A phenylalanine on one strand of the target lies at the heart of this site, touched by both a strand and a helix of the starting 74-residue minibinder. The target is the DsbD N-terminal domain-containing protein of Sandaracinus amylolyticus. All structures are predicted, and every outcome is computed from the modelled interface rather than measured.

Target sequence: MLAISIATFVARAQSAPAIEVALDPPARIAVGARAEVIVRVRAGERAGRPMLITPSSEGSAIEVVRGRLTRGDAEDASGELRFRVPIVARTAGTAVMRVRIDGFECEAGHCRALVVEASAPIEVLPAS

Starting binder: MKVIVQIEVGGVFLTLFEDDEGKKIYEAAENINGKPSEIPKPITENLDLFEEWIKHELPSLSPEKIEEIMKKLS

Modelled complex:
């Protein structure tokens, strides 16, 4: 006969983002340079579902060339989606690159929209 | 909540609702015996995301048909 001990735990609810996003900007770029910010997205089982990627910038130091990407723009490697977001350096200074990802999470056929955001700074150096 | 537009296509109903404050809400639901399922597959306030859902889940629709649908939901 096995004795079963019952222990009561108050578990701390800890939520992680349903979609994890990281930005890999270029280390430094000079005015006039063109570059790509790599957006890495770990979505697990959600990786095959539709999503909308909306990059933008705060400040005038960089220009985001494409303001919309979709799931079809992704390069998929081992459950990680990678999006290449083209940018142009316009003026010296610091910009903040922002990415909003709208996606779905589904359970038992029910799908709800969700939003995740991430950001990273980019330093733009004078041309000369 | 009011139904503004409802379209049947590809075995689903695509519905634009408007709440009491004028906020637009988009829903897709399976067509069950001529009626939308009570359990919708997606619901979102983002029309661009809803379009991506349509393209992904209803791939037989032509780009021209999708454009027509999006005009009606706008």
């Amino acid at each position: 006969m096995l004795a079963i001990s019952i222990a009561t735990f108050v578990a701390r609810a800890q939520s992680a983002p349903a979609i994890e996003v990281a930005l890999d900007p270029p280390a430094r770029i000079a005015v006039g340079a063109r570059a790509e910010v790599i957006v890495r997205v770990r979505a697990g089982e959600r990786a095959g579902r539709p999503m909308l990627i909306t990059p933008s910038s705060e400040g005038s130091a960089i220009e985001v060339v494409r303001g919309r990407l979709t799931r079809g723009d992704a390069e998929d490697a081992s459950g990680e989606l990678r999006f290449r977001v083209p940018i142009v350096a316009r003026t010296a200074g610091t910009a903040v690159m922002r990415v909003r990802i709208d996606g779905f999470e589904c359970e038992a056929g029910h799908c709800r929209a969700l939003v995740v955001e991430a950001s990273a700074p980019i330093e733009v150096l004078p041309a000369s | 909540m009011k139904v503004i537009v409802q379209i049947e296509v590809g075995g689903v109903f695509l519905t634009l609702f408007e709440d009491d404050e004028g906020k637009k809400i988009y829903e897709a639901a399976e067509n069950i015996n001529g009626k939308p399922s009570e359990i919708p597959k997606p619901i979102t306030e983002n029309l661009d995301l809803f379009e991506e859902w349509i393209k992904h889940e209803l791939p037989s629709l032509s780009p021209e048909k999708i454009e027509e649908i999006m005009k009606k939901l706008s």

That phenylalanine, target F104, meets binder P42, L49 and W53. Binder K41 pairs its backbone with target C111, binder N46 hydrogen-bonds to target D102, and binder D48 forms a salt bridge with target R68. Each mutant is compared with the working design, the best so far.

The first change, P42A, replaces the strand proline resting on target F104. It is predicted to be strongly favorable for binding and is kept. Alanine still touches F104, while binder P40 gains a backbone hydrogen bond to target H110, and binder I43 pairs with target C111 and packs against R112. Removing the proline probably lets the strand adopt a better pairing geometry.

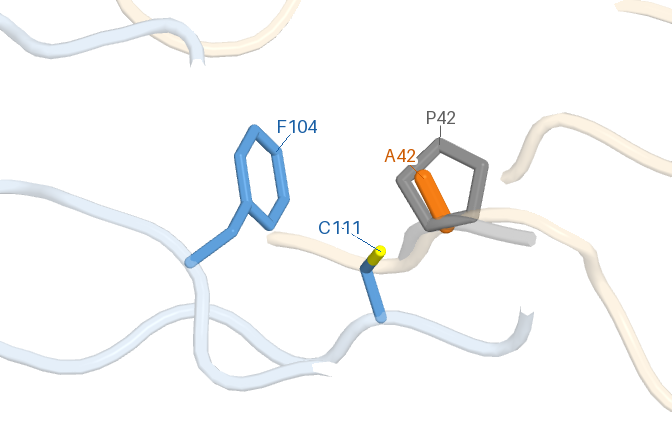
P42A beside target F104 and C111, with the old side chain gray, the new one orange and target residues blue. These views use one predicted model apiece and draw its polar contacts as dashes; the text goes by what most predictions agree on, which may be fewer bonds.

I39F and A42L enlarge residues that touch target H110 and F104, respectively. The short version: likely much worse binding. No reliable bound arrangement emerges. Leucine may crowd F104, but the two changes cannot be separated.

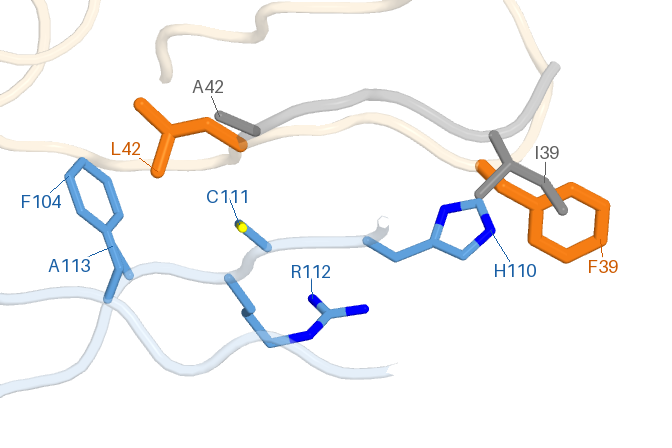
A42L and I39F with target F104 and H110 to A113.

L49F alters the helix leucine lying on target M51, D102, G103 and F104. Predicted binding trails that of the working design. The ring also reaches target P50, L52 and A113, but binder P40 loses its bond to H110, which may offset the wider packing.

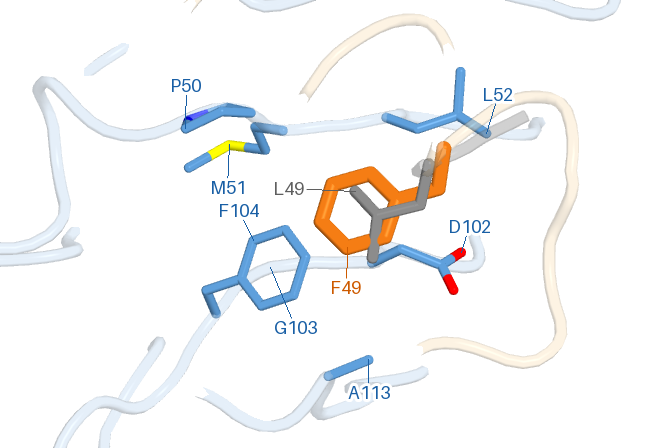
L49F among target P50 to L52, D102 to F104 and A113.

L49I swaps the same leucine for its isomer and is computed to be unfavorable for binding. Isoleucine picks up target P50 and L52 but leaves G103. Branching close to the backbone may suit this helix position less well.

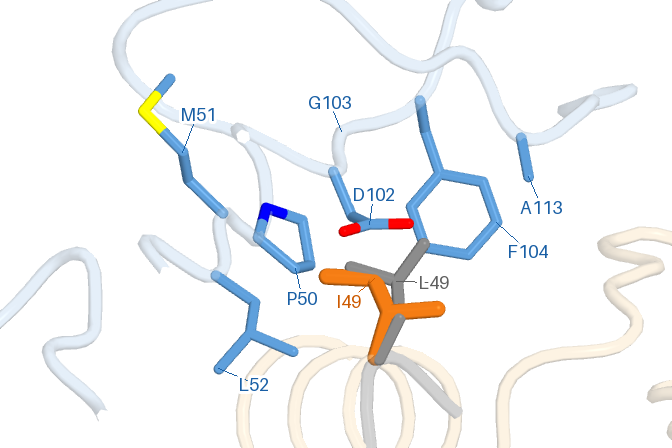
L49I among target P50 to L52, D102 to F104 and A113.

P40I, A42R and I43L alter the stretch that bonds to target H110, touches F104, pairs with C111 and A113, and packs against R112. In brief, binding is likely far worse. The complex cannot be modelled with confidence; an arginine may be too large beside F104, though it is not tested alone.

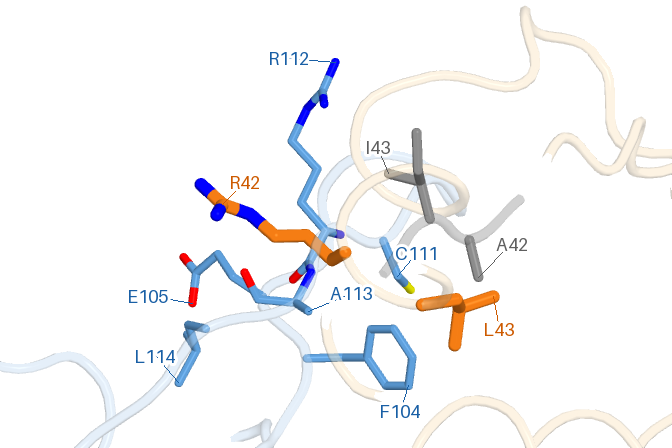
I43L and A42R, overlaid on the earlier pose, near target F104 and C111 to L114.

I39R and I43T put polar residues where isoleucines lie against target H110 and R112. Modelled binding surpasses that of the working design, and both are carried forward. R39 keeps its packing and adds a backbone hydrogen bond with H110. T43 gives up R112 but still pairs with C111 and A113. The added bond may help, and threonine generally suits strands.

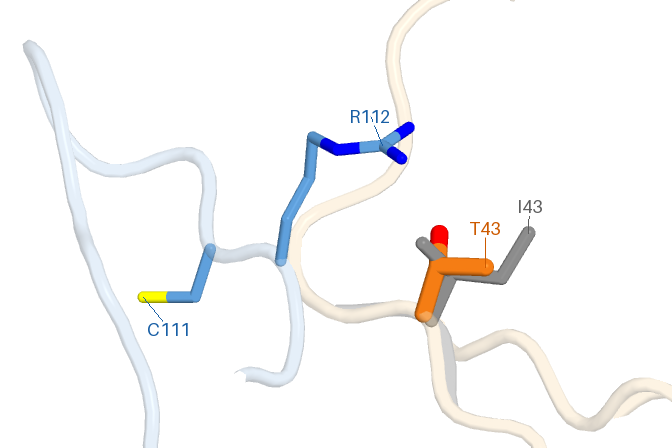
I43T beside target C111 and R112.

The next mutant combines A42S, at target F104, with D48E, at target L52 and R68, and L49I, on the patch around target M51. The set is predicted to be highly unfavorable for binding, and no dependable pose is found. L49I was already costly alone, and the other two may compound it.

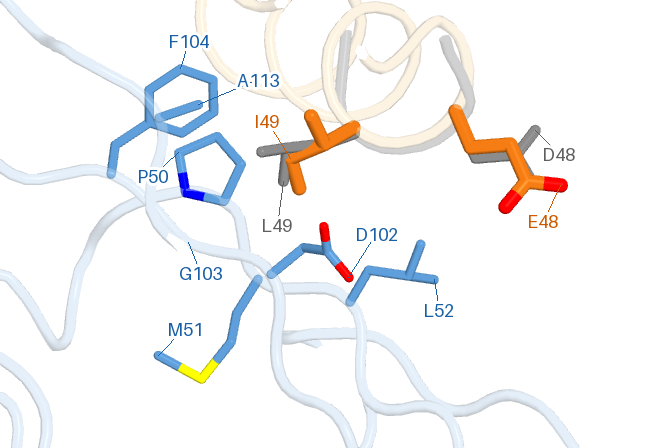
L49I and D48E with target P50 to L52, D102 to F104 and A113.

N46T, E52M and H56L replace a hydrogen-bond partner of target D102, a contact with target T70, and a histidine that lies on target P50 and bonds to the G48 backbone. The likely result is much worse binding. T46 keeps the D102 bond, M52 spreads onto target P50 and L52, and L56 retains only P50. Binder L49 also reaches P50. The extra packing may not repay the lost hydrogen bond and the loss of an acid near target R68.

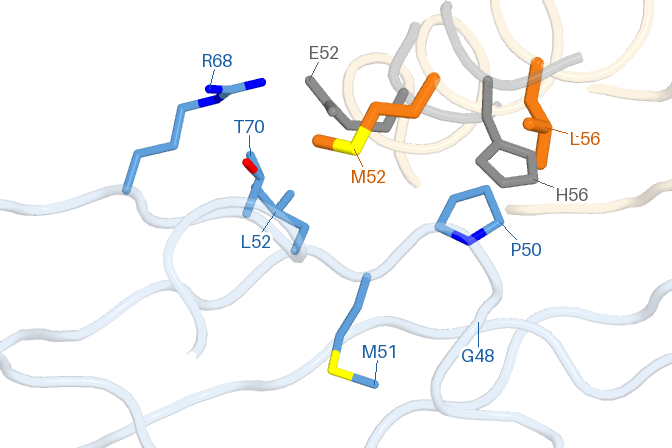
E52M and H56L near target G48, P50 to L52, R68 and T70.

T43F and L49D change the threonine paired with target C111 and A113 and the leucine covering target M51 and F104. Computed binding falls far behind that of the working design, with no credible complex. Aspartate would put a charge on a largely nonpolar patch next to target D102, a plausible cause.

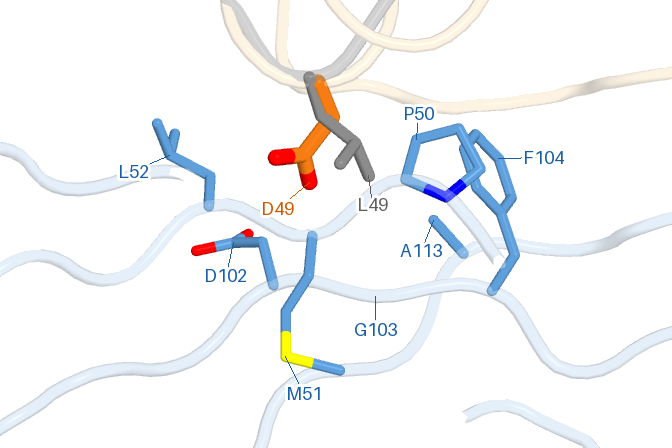
L49D, overlaid on the earlier pose, among target P50 to L52, D102 to F104 and A113.

R39Q, P40V and K41E rewrite the segment bonded to target H110 and C111. They are predicted to be unfavorable for binding. The pose shifts: Q39 pairs with target G109 and C111, V40 packs on F104, and E41 pairs with C111 and A113 and forms a salt bridge with R112. Binder E38 gains a salt bridge to target R49, but binder A42 leaves F104 and T43 loses its pairing. The strand seems to slip by two residues into a less favorable register.

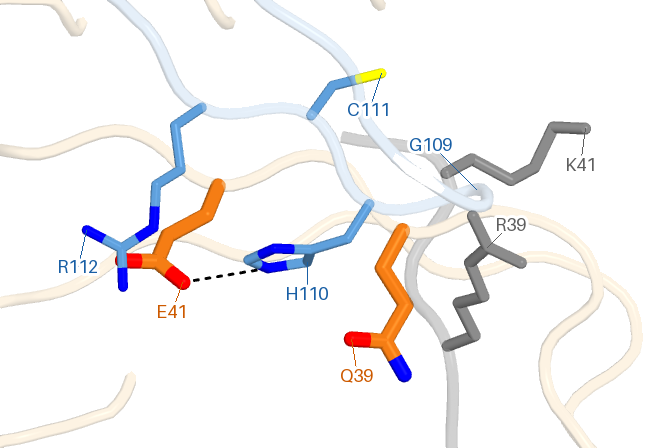
K41E and R39Q beside target G109 to R112, with the old binder overlaid on the new pose.

R39S, L49N and H56L replace contacts with target H110, the M51 and F104 patch, and G48 and P50, respectively. The forecast: far worse binding. The binder finds no trustworthy placement, perhaps because three side chains change at the interface at once and asparagine is too polar for the patch.

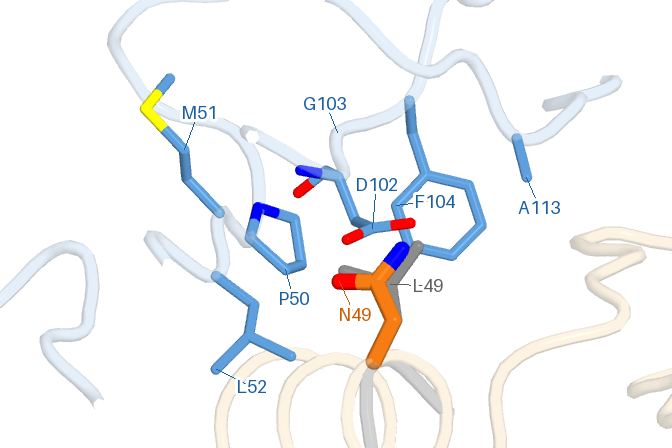
L49N among target P50 to L52, D102 to F104 and A113.

A42M, T44G and H56I alter the alanine on target F104, a threonine grazing F104 and A113, and the histidine at target G48 and P50. Predicted binding lags far behind that of the working design, and the pose is unresolved. Methionine may crowd the interface, and glycine may loosen the strand.

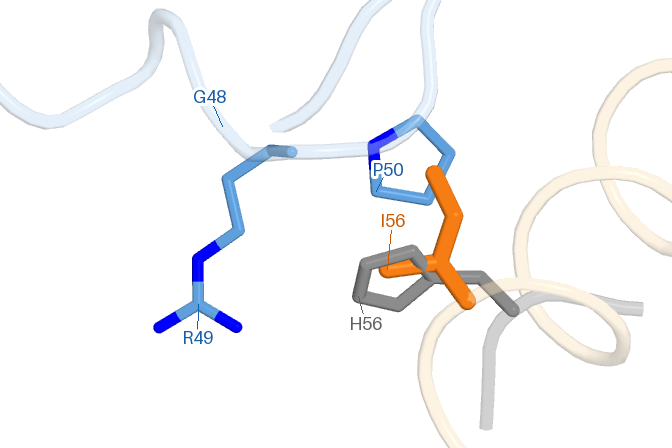
H56I near target G48, R49 and P50.

R39Y, K41Q and D48S change residues contacting target H110, C111, and L52 and R68, respectively. They are computed to be very unfavorable for binding. Y39 and Q41 preserve their predecessors' contacts, but S48 loses R68 and binder P40 loses its bond to H110. Removing an acid beside the target arginine may contribute.

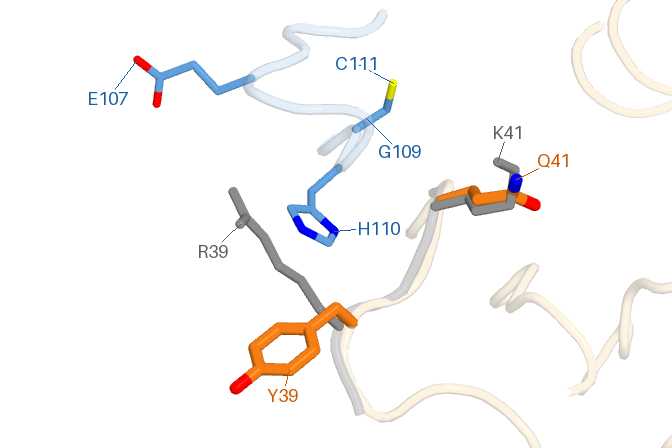
K41Q and R39Y beside target E107 and G109 to C111.

L49Y places a phenol where leucine covers target M51 and D102 to F104. In short, binding is likely much worse. No convincing pose results. Since phenylalanine did dock here, the hydroxyl probably lacks room or a hydrogen-bond partner.

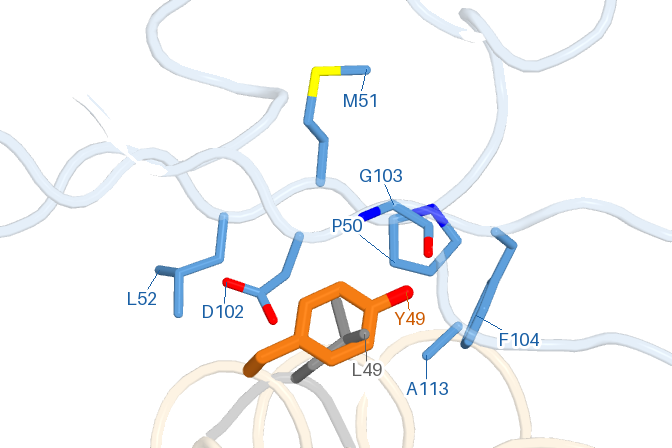
L49Y among target P50 to L52, D102 to F104 and A113.

L49F returns at that leucine, now alongside R39 and T43. Modelled binding resembles that of the working design, which stays unchanged. The ring again adds target P50, L52 and A113, while binder H56 loses its bond to target G48, so gain and loss may cancel.

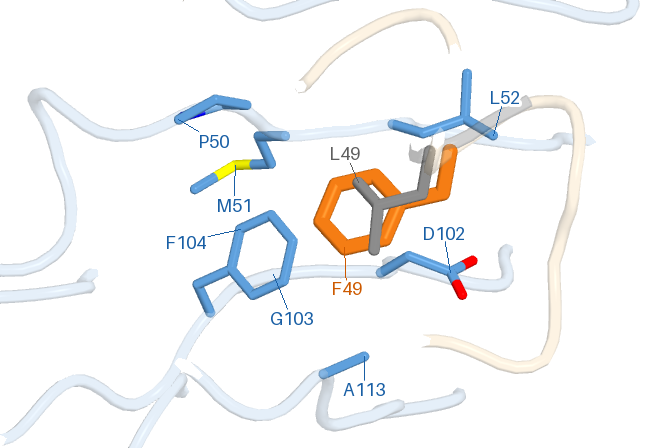
L49F with target P50 to L52, D102 to F104 and A113.

Another mutant joins L49F to K24R and E27K, at strand positions without steady target contact. The combination is predicted to be favorable for binding and becomes the working design. The contacts match those of L49F alone and do not explain the gain. The two distant changes may act through the fold or overall charge.

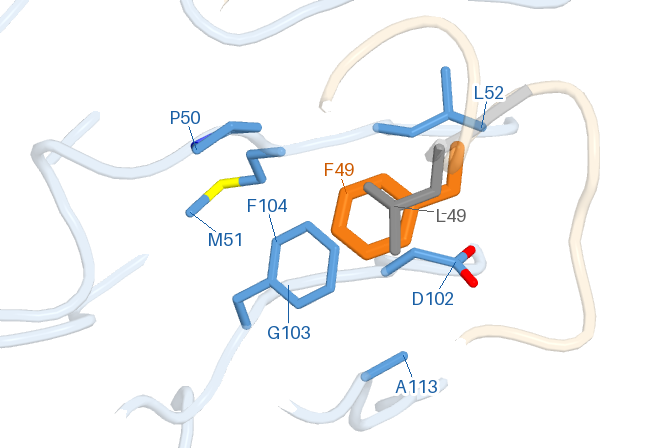
L49F, in the mutant with K24R and E27K, among target P50 to L52, D102 to F104 and A113.

D48E, E52L and K55Q alter two acids salt-bridged to target R68, the second also touching T70, and a lysine near that arginine. The expectation: much worse binding. No firm pose is obtained. Disturbing both salt bridges may outweigh any relief from removing the lysine's like charge.

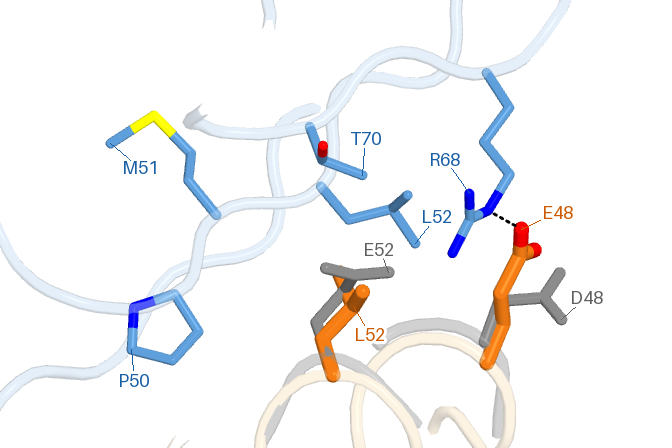
E52L and D48E near target P50 to L52, R68 and T70.

I25V, E38P and E57N change strand, loop and helix residues with no lasting target contact. Predicted binding exceeds that of the working design, and all are kept. The new residues make no steady contact either, so the interface offers no explanation; proline might stiffen the loop leading into the paired strand.

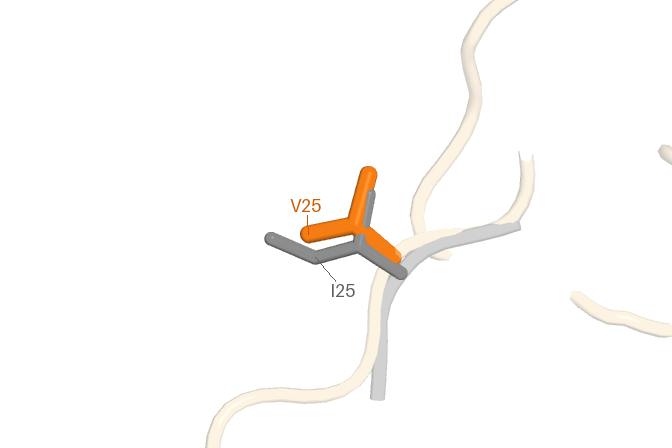
I25V, with no target residue close enough to be drawn.

This last mutant is the best overall, with a confidently modelled interface and predicted binding far better than at the start. It carries K24R, I25V, E27K, E38P, I39R, P42A, I43T, L49F and E57N.

Final binder: MKVIVQIEVGGVFLTLFEDDEGKRVYKAAENINGKPSPRPKATTENLDFFEEWIKHNLPSLSPEKIEEIMKKLS

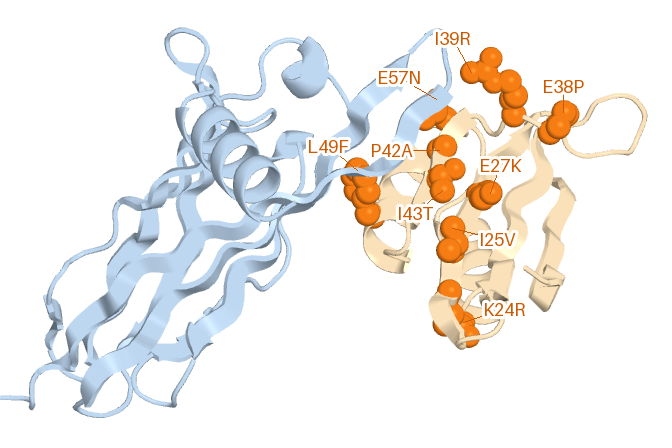
The final complex, with the target pale blue, the binder pale orange and side chains that differ from the start as orange spheres.

The predictions favor a binder that pairs a strand with the target and lays a helix beside it. Binder P40, K41 and T43 supply backbone bonds to target H110, C111 and A113, with R39 resting on H110. Position 42 favors alanine over proline against target F104; larger residues and serine fared poorly, though only in combinations.

On the helix, position 49 needs a hydrophobic side chain, leucine or phenylalanine, for the patch around target M51 and F104. Isoleucine, tyrosine and, in combinations, aspartate and asparagine are disfavored. Binder W53, never varied, also covers F104. The final model has binder N46 bonded to target D102, H56 on target P50, and the acids D48, E51 and E52 around target R68. The predictions argue against trading those acids for neutral residues, shifting the strand register, or adding hydrophobic contact at the expense of hydrogen bonds.